A leucine near the C-terminal end of the target forms a greasy patch on its helical surface, and the starting binder surrounds it with leucine and phenylalanine side chains. The target is a methyl-accepting chemotaxis protein from Aeromonas caviae, possibly a single domain of it, and the binder is a 94-residue minibinder that lays two helices along it.

Target sequence: MATMIEAIRNGTMQAVESMVQGTVMVNEGMELVRNTGNSMATIHGSTDNVLAAIDGISTSLREQSYANNEVAKSVENIAQMSERNYAAIRDVVSSVDQIQMLSEALRQSAARFRIR

Starting binder: SSPKEEFISLLEQFIPAWKKHIKLSYELLAQAKDLAAAIIKVLRRLAGDDKKLQAKVDQLEKDSNAMHDGVEAGLNMAEKDYEGFKAFLAELKS

Folding the sequences together gives this model.
């Protein structure tokens, strides 16, 4: 009787300890998500600044001779690459939102375990 | 369902979302590197023989490379965490 009760108690404590470990892992993962999100926000802001500069450069190049034709082609390619980059940023932001929602749910689930 | 089963269910959703984020972030990083390279190529052509402008482009390239290296290092760490999350889930289910 006492040995069975001790085994159940040890199993329960092990489960709680595992969930505490899970909370630590989620918290560390949230730090990585924040760092990645900050880096993506920097990339996004840089991309917007570049798009504005490209528009100004493109206008200026149209007023110059055809000798700048290769630069004009490069600017058009940059505009296409920027469109793809913007779409990718939106996808990454969406994935960050999903991770943050699930991380919050995991944290709350683990906290309920620790309290009870 | 039990609190343990609830936590496992959430972790089973979290892990694929984490992997998807890593995949999308590597794809974004590759596209950002290509865009930066294309921009720098144009800026070097416009700078021509102007040593002061070329030095500014050099600094922009260095700053861009440092930012991309930082993102890549973060993604490499996130990849290690993905493997850790999978191992942890397997441990919880055993």
């Amino acid at each position: 009787m006492a040995t069975m009760i001790e085994a159940i108690r040890n199993g329960t404590m092990q489960a709680v300890e595992s969930m505490v470990q899970g909370t630590v892992m989620v918290n560390e993962g949230m730090e990585l998500v924040r760092n990645t999100g900050n880096s993506m926000a920097t990339i996004h802001g840089s991309t917007d600044n570049v798009l504005a500069a490209i528009d100004g450069i493109s206008t200026s190049l149209r007023e110059q001779s055809y000798a700048n034709n290769e630069v004009a082609k490069s600017v058009e390619n940059i505009a296409q690459m920027s469109e793809r980059n913007y779409a990718a940023i939106r996808d990454v932001v969406s994935s960050v939102d999903q991770i943050q929602m699930l991380s919050e749910a995991l944290r709350q689930s683990a906290a309920r375990f620790r309290i009870r | 369902s039990s609190p343990k089963e609830e936590f496992i269910s959430l972790l089973e959703q979290f892990i694929p979302a984490w992997k998807k984020h890593i995949k999308l972030s590597y794809e974004l990083l590759a596209q950002a590197k290509d865009l930066a390279a294309a921009i720098i190529k144009v800026l070097r052509r416009l700078a021509g023989d102007d040593k002061k402008l070329q030095a500014k482009v050099d600094q922009l390239e260095k700053d861009s490379n440092a930012m991309h290296d930082g993102v890549e290092a973060g993604l490499n760490m996130a990849e290690k965490d993905y493997e850790g999350f999978k191992a942890f889930l397997a441990e919880l289910k055993s």

All structures here are computed, and every effect on binding is a model's judgment of the interface rather than a measurement. Each candidate is made from the best design so far, called the template, and compared with it.

## Candidate 1: L11R

Binder L11, in the first helix, rests against that leucine, target L106. The L11R variant is predicted to bind less strongly. The model cannot place it on the target with confidence, so its contacts are unknown. A charged group is probably costly beside this nonpolar patch, which offers little to replace the water it would shed.

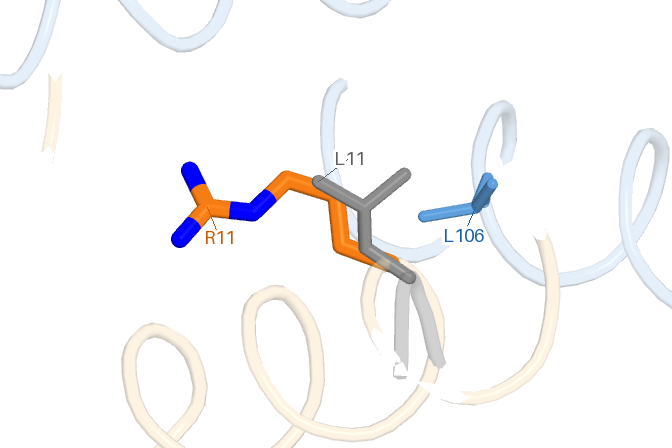
The L11R edit near target L106, with the old side chain in gray, the new one in orange and the target in blue. These views use one predicted model apiece and draw its polar contacts as dashes; the text counts only contacts that most of the models share.

## Candidate 2: A32D

Binder A32, midway along the first helix, only grazes target I43 and N85. With A32D included, the binder is expected to outbind the template. The aspartate lies against I43 and forms a hydrogen bond with N85. It likely helps by reaching a polar partner that the methyl group of alanine cannot engage. A32D is carried forward.

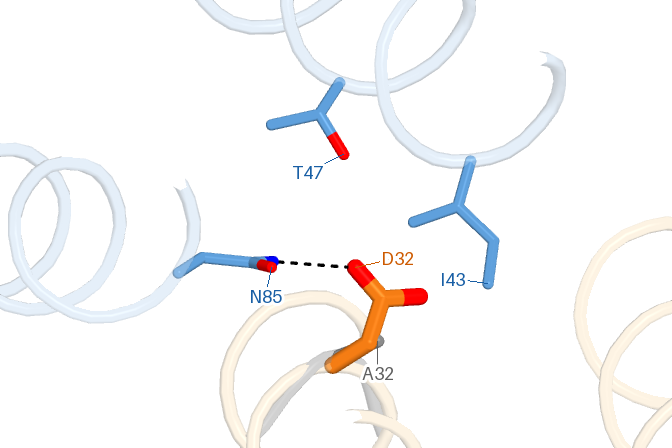
The A32D edit with target I43, T47 and N85.

## Candidate 3: Q31L/D50S

Binder Q31 brushes target R84, N85 and A88, while D50 sits in a loop with no lasting target contact. The pair is classed as strongly affinity-enhancing in the prediction. L31 only skims R84 and A88, S50 stays clear of the target, and binder R45 loses its packing against target E70. These contacts do not explain the gain. Leucine may steady the helix, or serine may suit the loop, but neither edit can be credited alone. Both enter the template.

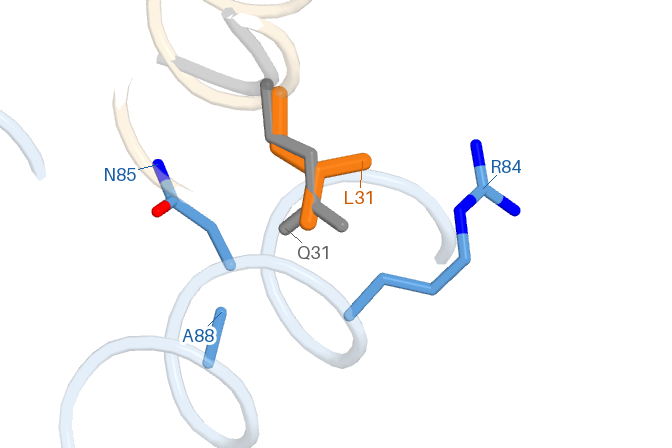
The Q31L edit with target R84, N85 and A88.

## Candidate 4: F7M

Binder F7, near the start of the first helix, lies against target L106, S109 and A110. With F7M, predicted affinity falls far below that of the template. Methionine keeps S109 and A110 but loses L106. Although it is also hydrophobic, its slender, flexible chain probably cannot cover the surface that a broad, rigid ring does.

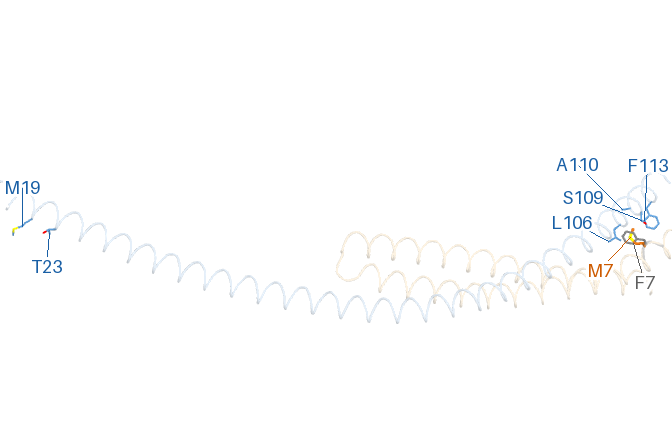
The F7M edit with target M19, T23, L106, S109, A110 and F113.

## Candidate 5: H21L

Binder H21, in the first helix, contacts target S95 and I99 and hydrogen-bonds to S95. Computationally, the binder carrying H21L compares unfavorably with the template. Leucine touches S95, V96 and I99, but the hydrogen bond disappears, as does the contact between binder A17 and target Q98. Histidine may suit this mixed surface because it combines a flat ring for packing with nitrogens for hydrogen bonding.

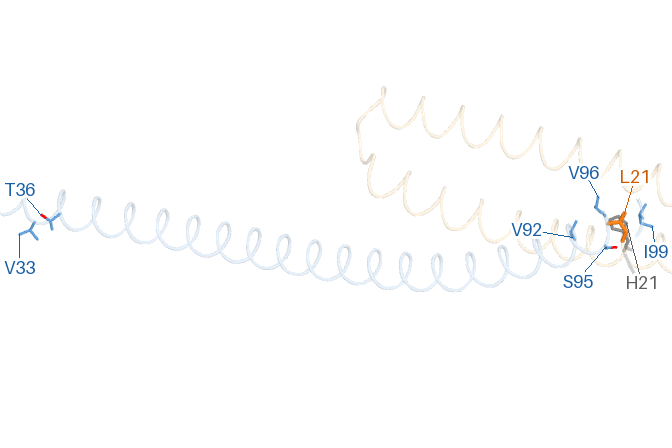
The H21L edit with target V33, T36, V92, S95, V96 and I99.

## Candidate 6: F14L/L46F

Binder F14 nestles against target I99, L102 and L106, and L46, at the far end of the same helix, meets target V71. The F14L/L46F variant probably binds less strongly, according to the model. L14 keeps the same partners, F46 gives up V71 for a glancing contact with L61, and binder L11 loses target L106. A smaller residue at 14 may loosen the hydrophobic cluster, or the ring at 46 may fit poorly; the two effects cannot be separated.

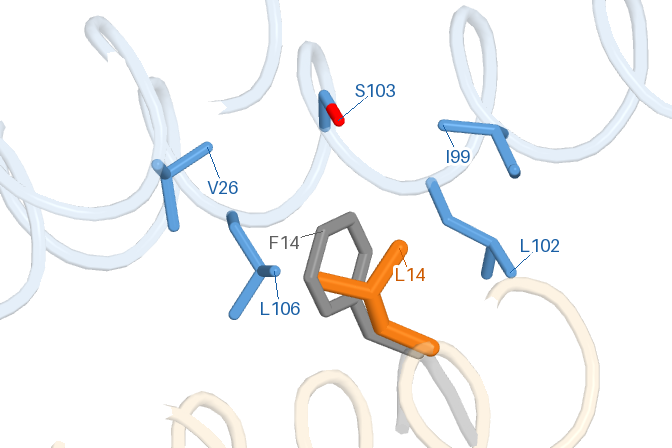
The F14L edit with target V26, I99, L102, S103 and L106.

## Candidate 7: Q13F/L28F

In the first helix, binder Q13 leans on target L102, and L28 fits against A88, I89 and V92. With both edits included, the binder is expected to underperform the template by a wide margin. F13 still meets L102. F28 keeps A88 and I89, loses V92 and reaches M40, I43 and N85. The ring may be too bulky for the space that leucine fills, although Q13F could equally be responsible. A longer list of neighbors need not mean a better fit.

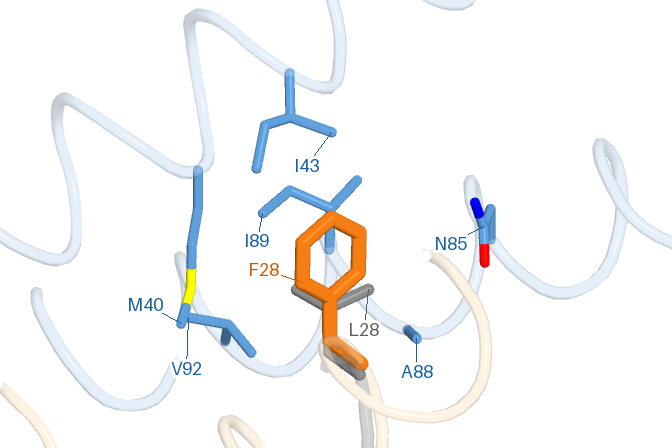
The L28F edit with target M40, I43, N85, A88, I89 and V92.

## Candidate 8: E6D/F7R

Binder E6 makes a salt bridge with target R112, and its neighbor F7 covers L106, S109 and A110. The prediction classes E6D/F7R as strongly affinity-reducing. D6 preserves the salt bridge, whereas R7 holds on to A110 alone. Elsewhere, binder W18 and D81 gain contact with target L32, and binder H21 with target T36. Loss of the ring is the likelier cause, since F7M also gives up L106 and fares badly, but the shorter acid at 6 may contribute.

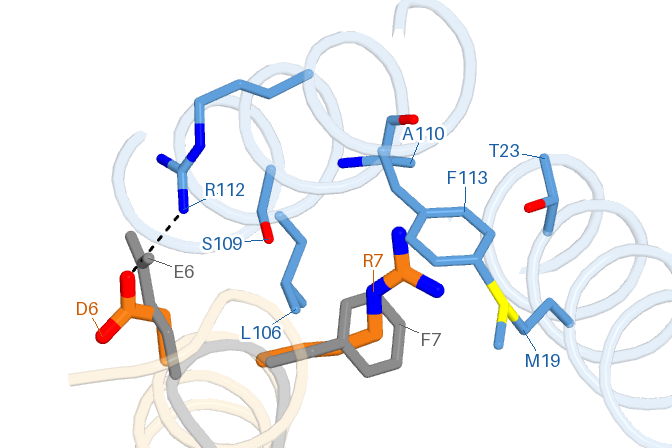
The F7R and E6D edits with target M19, T23, L106, S109, A110, R112 and F113.

## Candidate 9: L24Q

Binder L24, in the first helix, lies alongside target D91. With L24Q, computed affinity is greatly decreased relative to the template. Glutamine keeps D91 and adds a hydrogen bond to S95, while binder R45 picks up target V71. The contacts alone would not suggest a loss. One possibility is that the new bond fails to repay the cost of taking an amide out of water and removing a hydrophobic side chain.

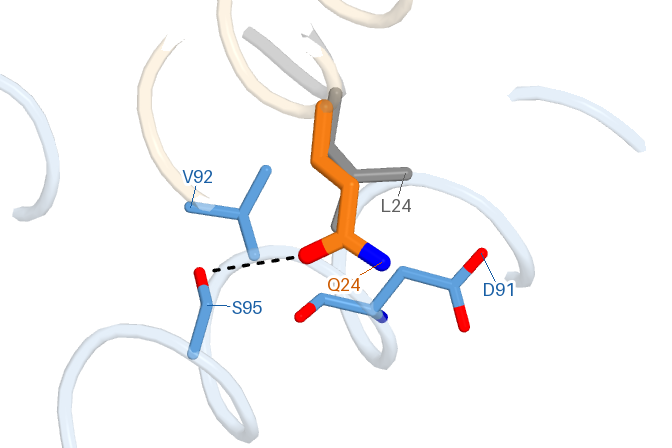
The L24Q edit with target D91, V92 and S95.

## Candidate 10: D32N

Binder D32, introduced earlier, hydrogen-bonds to target N85. Computationally, the binder carrying D32N performs comparably to the template. Asparagine has nearly the same shape and makes a hydrogen bond to the same residue. The position therefore seems to reward a short polar side chain, with no need for a negative charge. The template keeps D32.

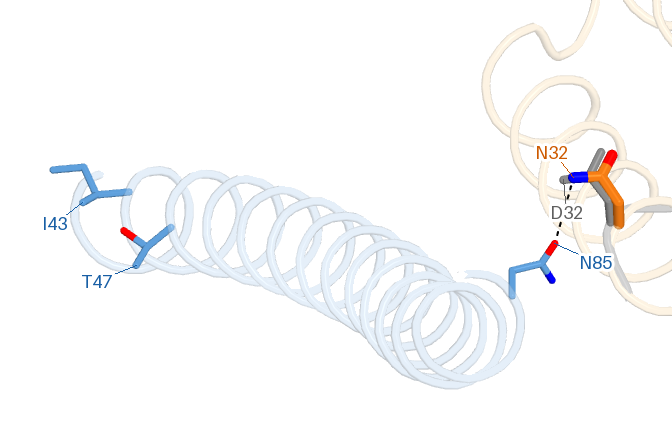
The D32N edit with target I43, T47 and N85.

## Candidate 11: I39F

Binder I39, late in the first helix, sits against target I78. The I39F variant is predicted to bind about as strongly as the template. Phenylalanine also meets I78 and gains no new partner. There appears to be room for a larger hydrophobic group but no reward for it, and I39 stays.

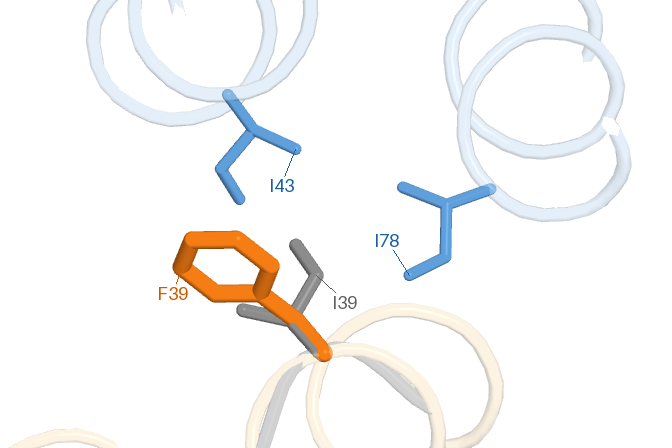
The I39F edit with target I43 and I78, with the old binder laid onto the new pose.

## Candidate 12: K56E

Binder K56 lies in the second helix and has no persistent contact with the target. With K56E included, the binder is expected to outbind the template. Glutamate does not reach the target either, and binder L46 loses target V71, so the contacts leave the gain unexplained. Reversing the charge might stabilize the helix or alter longer-range electrostatics. K56E joins the template.

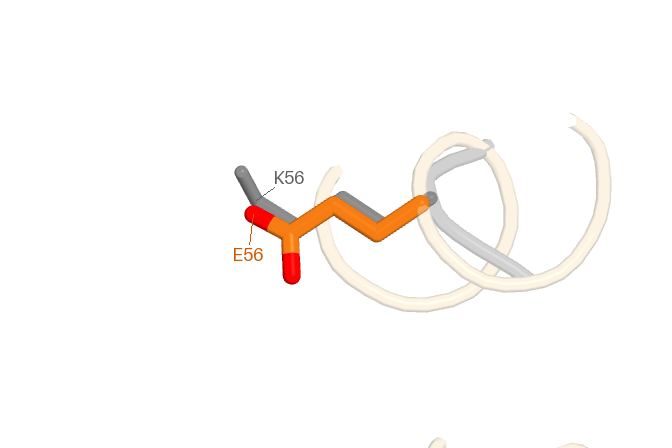
The K56E edit, with no target residue close enough to be drawn.

## Candidate 13: P3L

Binder P3, at the start of the first helix, touches target F113. The prediction classes P3L as affinity-neutral. Leucine keeps F113 and extends to R112 and R116. These flexible arginines lie at the end of the target chain, where added contact probably buries little useful surface. The template retains P3.

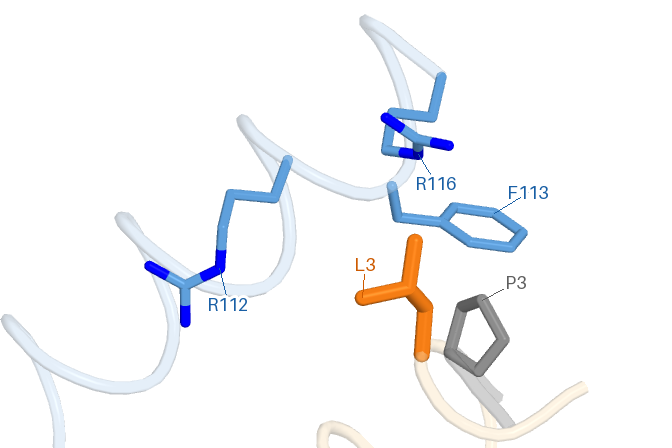
The P3L edit with target R112, F113 and R116.

## Candidate 14: L24Q/G84S

Binder L24 again starts beside target D91, while G84, in the second helix, makes faint contact with target M25. With L24Q/G84S, predicted affinity drops far below that of the template. Q24 once more keeps D91 and hydrogen-bonds to S95, and S84 has no stable target partner. Because L24Q causes a large loss by itself, it probably accounts for this one. G84S does not rescue it, but its own effect remains unknown.

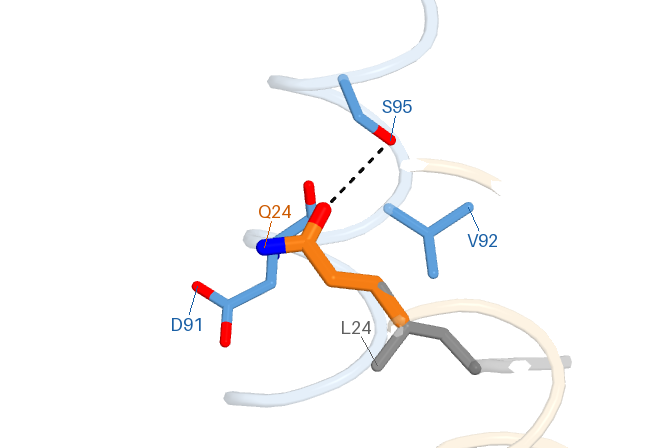
The L24Q edit with target D91, V92 and S95.

## Candidate 15: H21D/F88I

In the current template, binder H21 touches target V33, S95 and I99 and hydrogen-bonds to S95. Binder F88, in the second helix, covers target S18, G22 and M25. Computationally, the binder carrying H21D/F88I compares very unfavorably with the template.

D21 keeps I99 and hydrogen-bonds to S95, including through a backbone atom, but loses V33. I88 trades S18 for Q21, while binder E91 gains a hydrogen bond to target S18 and binder L92 settles against it. An acid beside nonpolar residues may be costly, as may the loss of a flat ring over G22. Neither edit is isolated, but bonding to S95 is evidently not enough to preserve the predicted affinity.

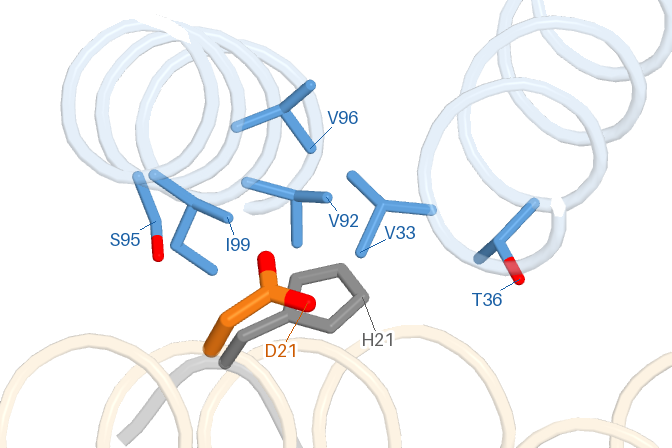
The H21D edit with target V33, T36, V92, S95, V96 and I99.

## Candidate 16: L11K

Binder L11 still rests on target L106. The L11K variant is predicted to bind much less strongly. Lysine makes only fleeting contact with G22 and L106. Together with L11R, this suggests that a long, positively charged side chain cannot replace compact hydrophobic packing here.

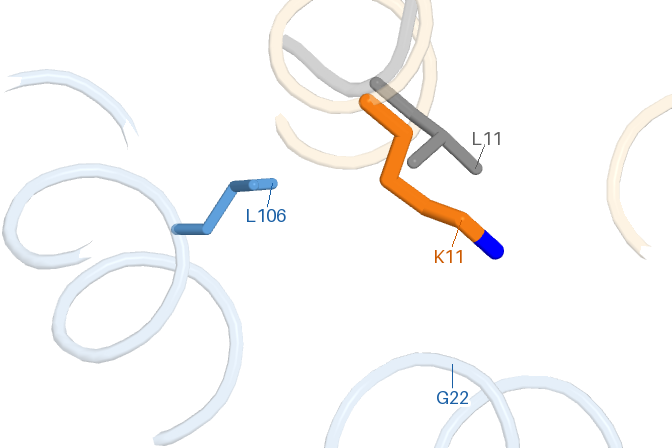
The L11K edit with target G22 and L106.

## The resulting design

The best design overall is candidate 12, which carries Q31L/A32D/D50S/K56E. Its modelled interface is confident, and it is predicted to bind far better than the starting binder.

Final binder: SSPKEEFISLLEQFIPAWKKHIKLSYELLALDKDLAAAIIKVLRRLAGDSKKLQAEVDQLEKDSNAMHDGVEAGLNMAEKDYEGFKAFLAELKS

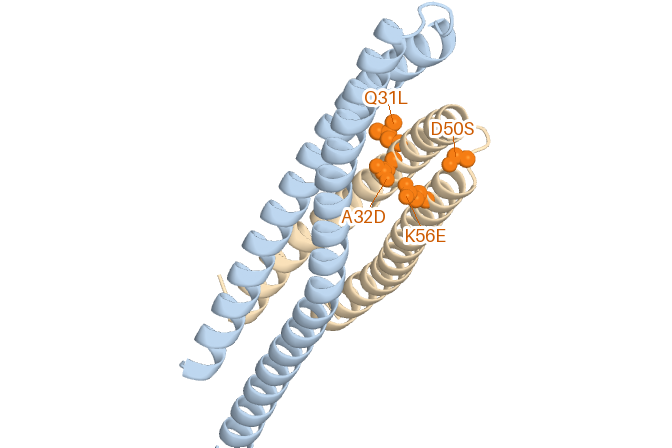
The final complex, with the target in pale blue, the binder in pale orange and the side chains that differ from the start as orange spheres.

## What the target wants

The predictions favor a long helical binder with a hydrophobic cluster around target L106. Binder position 7 prefers an aromatic ring to methionine, and position 11 prefers leucine to a positive charge. Further along, they favor histidine at 21, where target S95 adjoins nonpolar residues, leucine over glutamine at 24, and a short hydrogen-bonding residue, aspartate or asparagine, at 32 facing target N85.

Binder F14, L28 and F88 are sensible to keep, although each is tested only in a pair. Binder L10, W18, L35 and the salt bridge from E6 to target R112 also belong to the modelled interface, but their contributions are not tested directly. Positions 3 and 39 accept larger hydrophobic residues without benefit. The L31/S50 pair and E56 are favored despite little or no target contact, so positions outside the interface also deserve attention.

The predictions argue against placing charges beside target L106, giving up the ring at binder position 7, or trading a well-seated leucine for a polar residue merely to gain a hydrogen bond.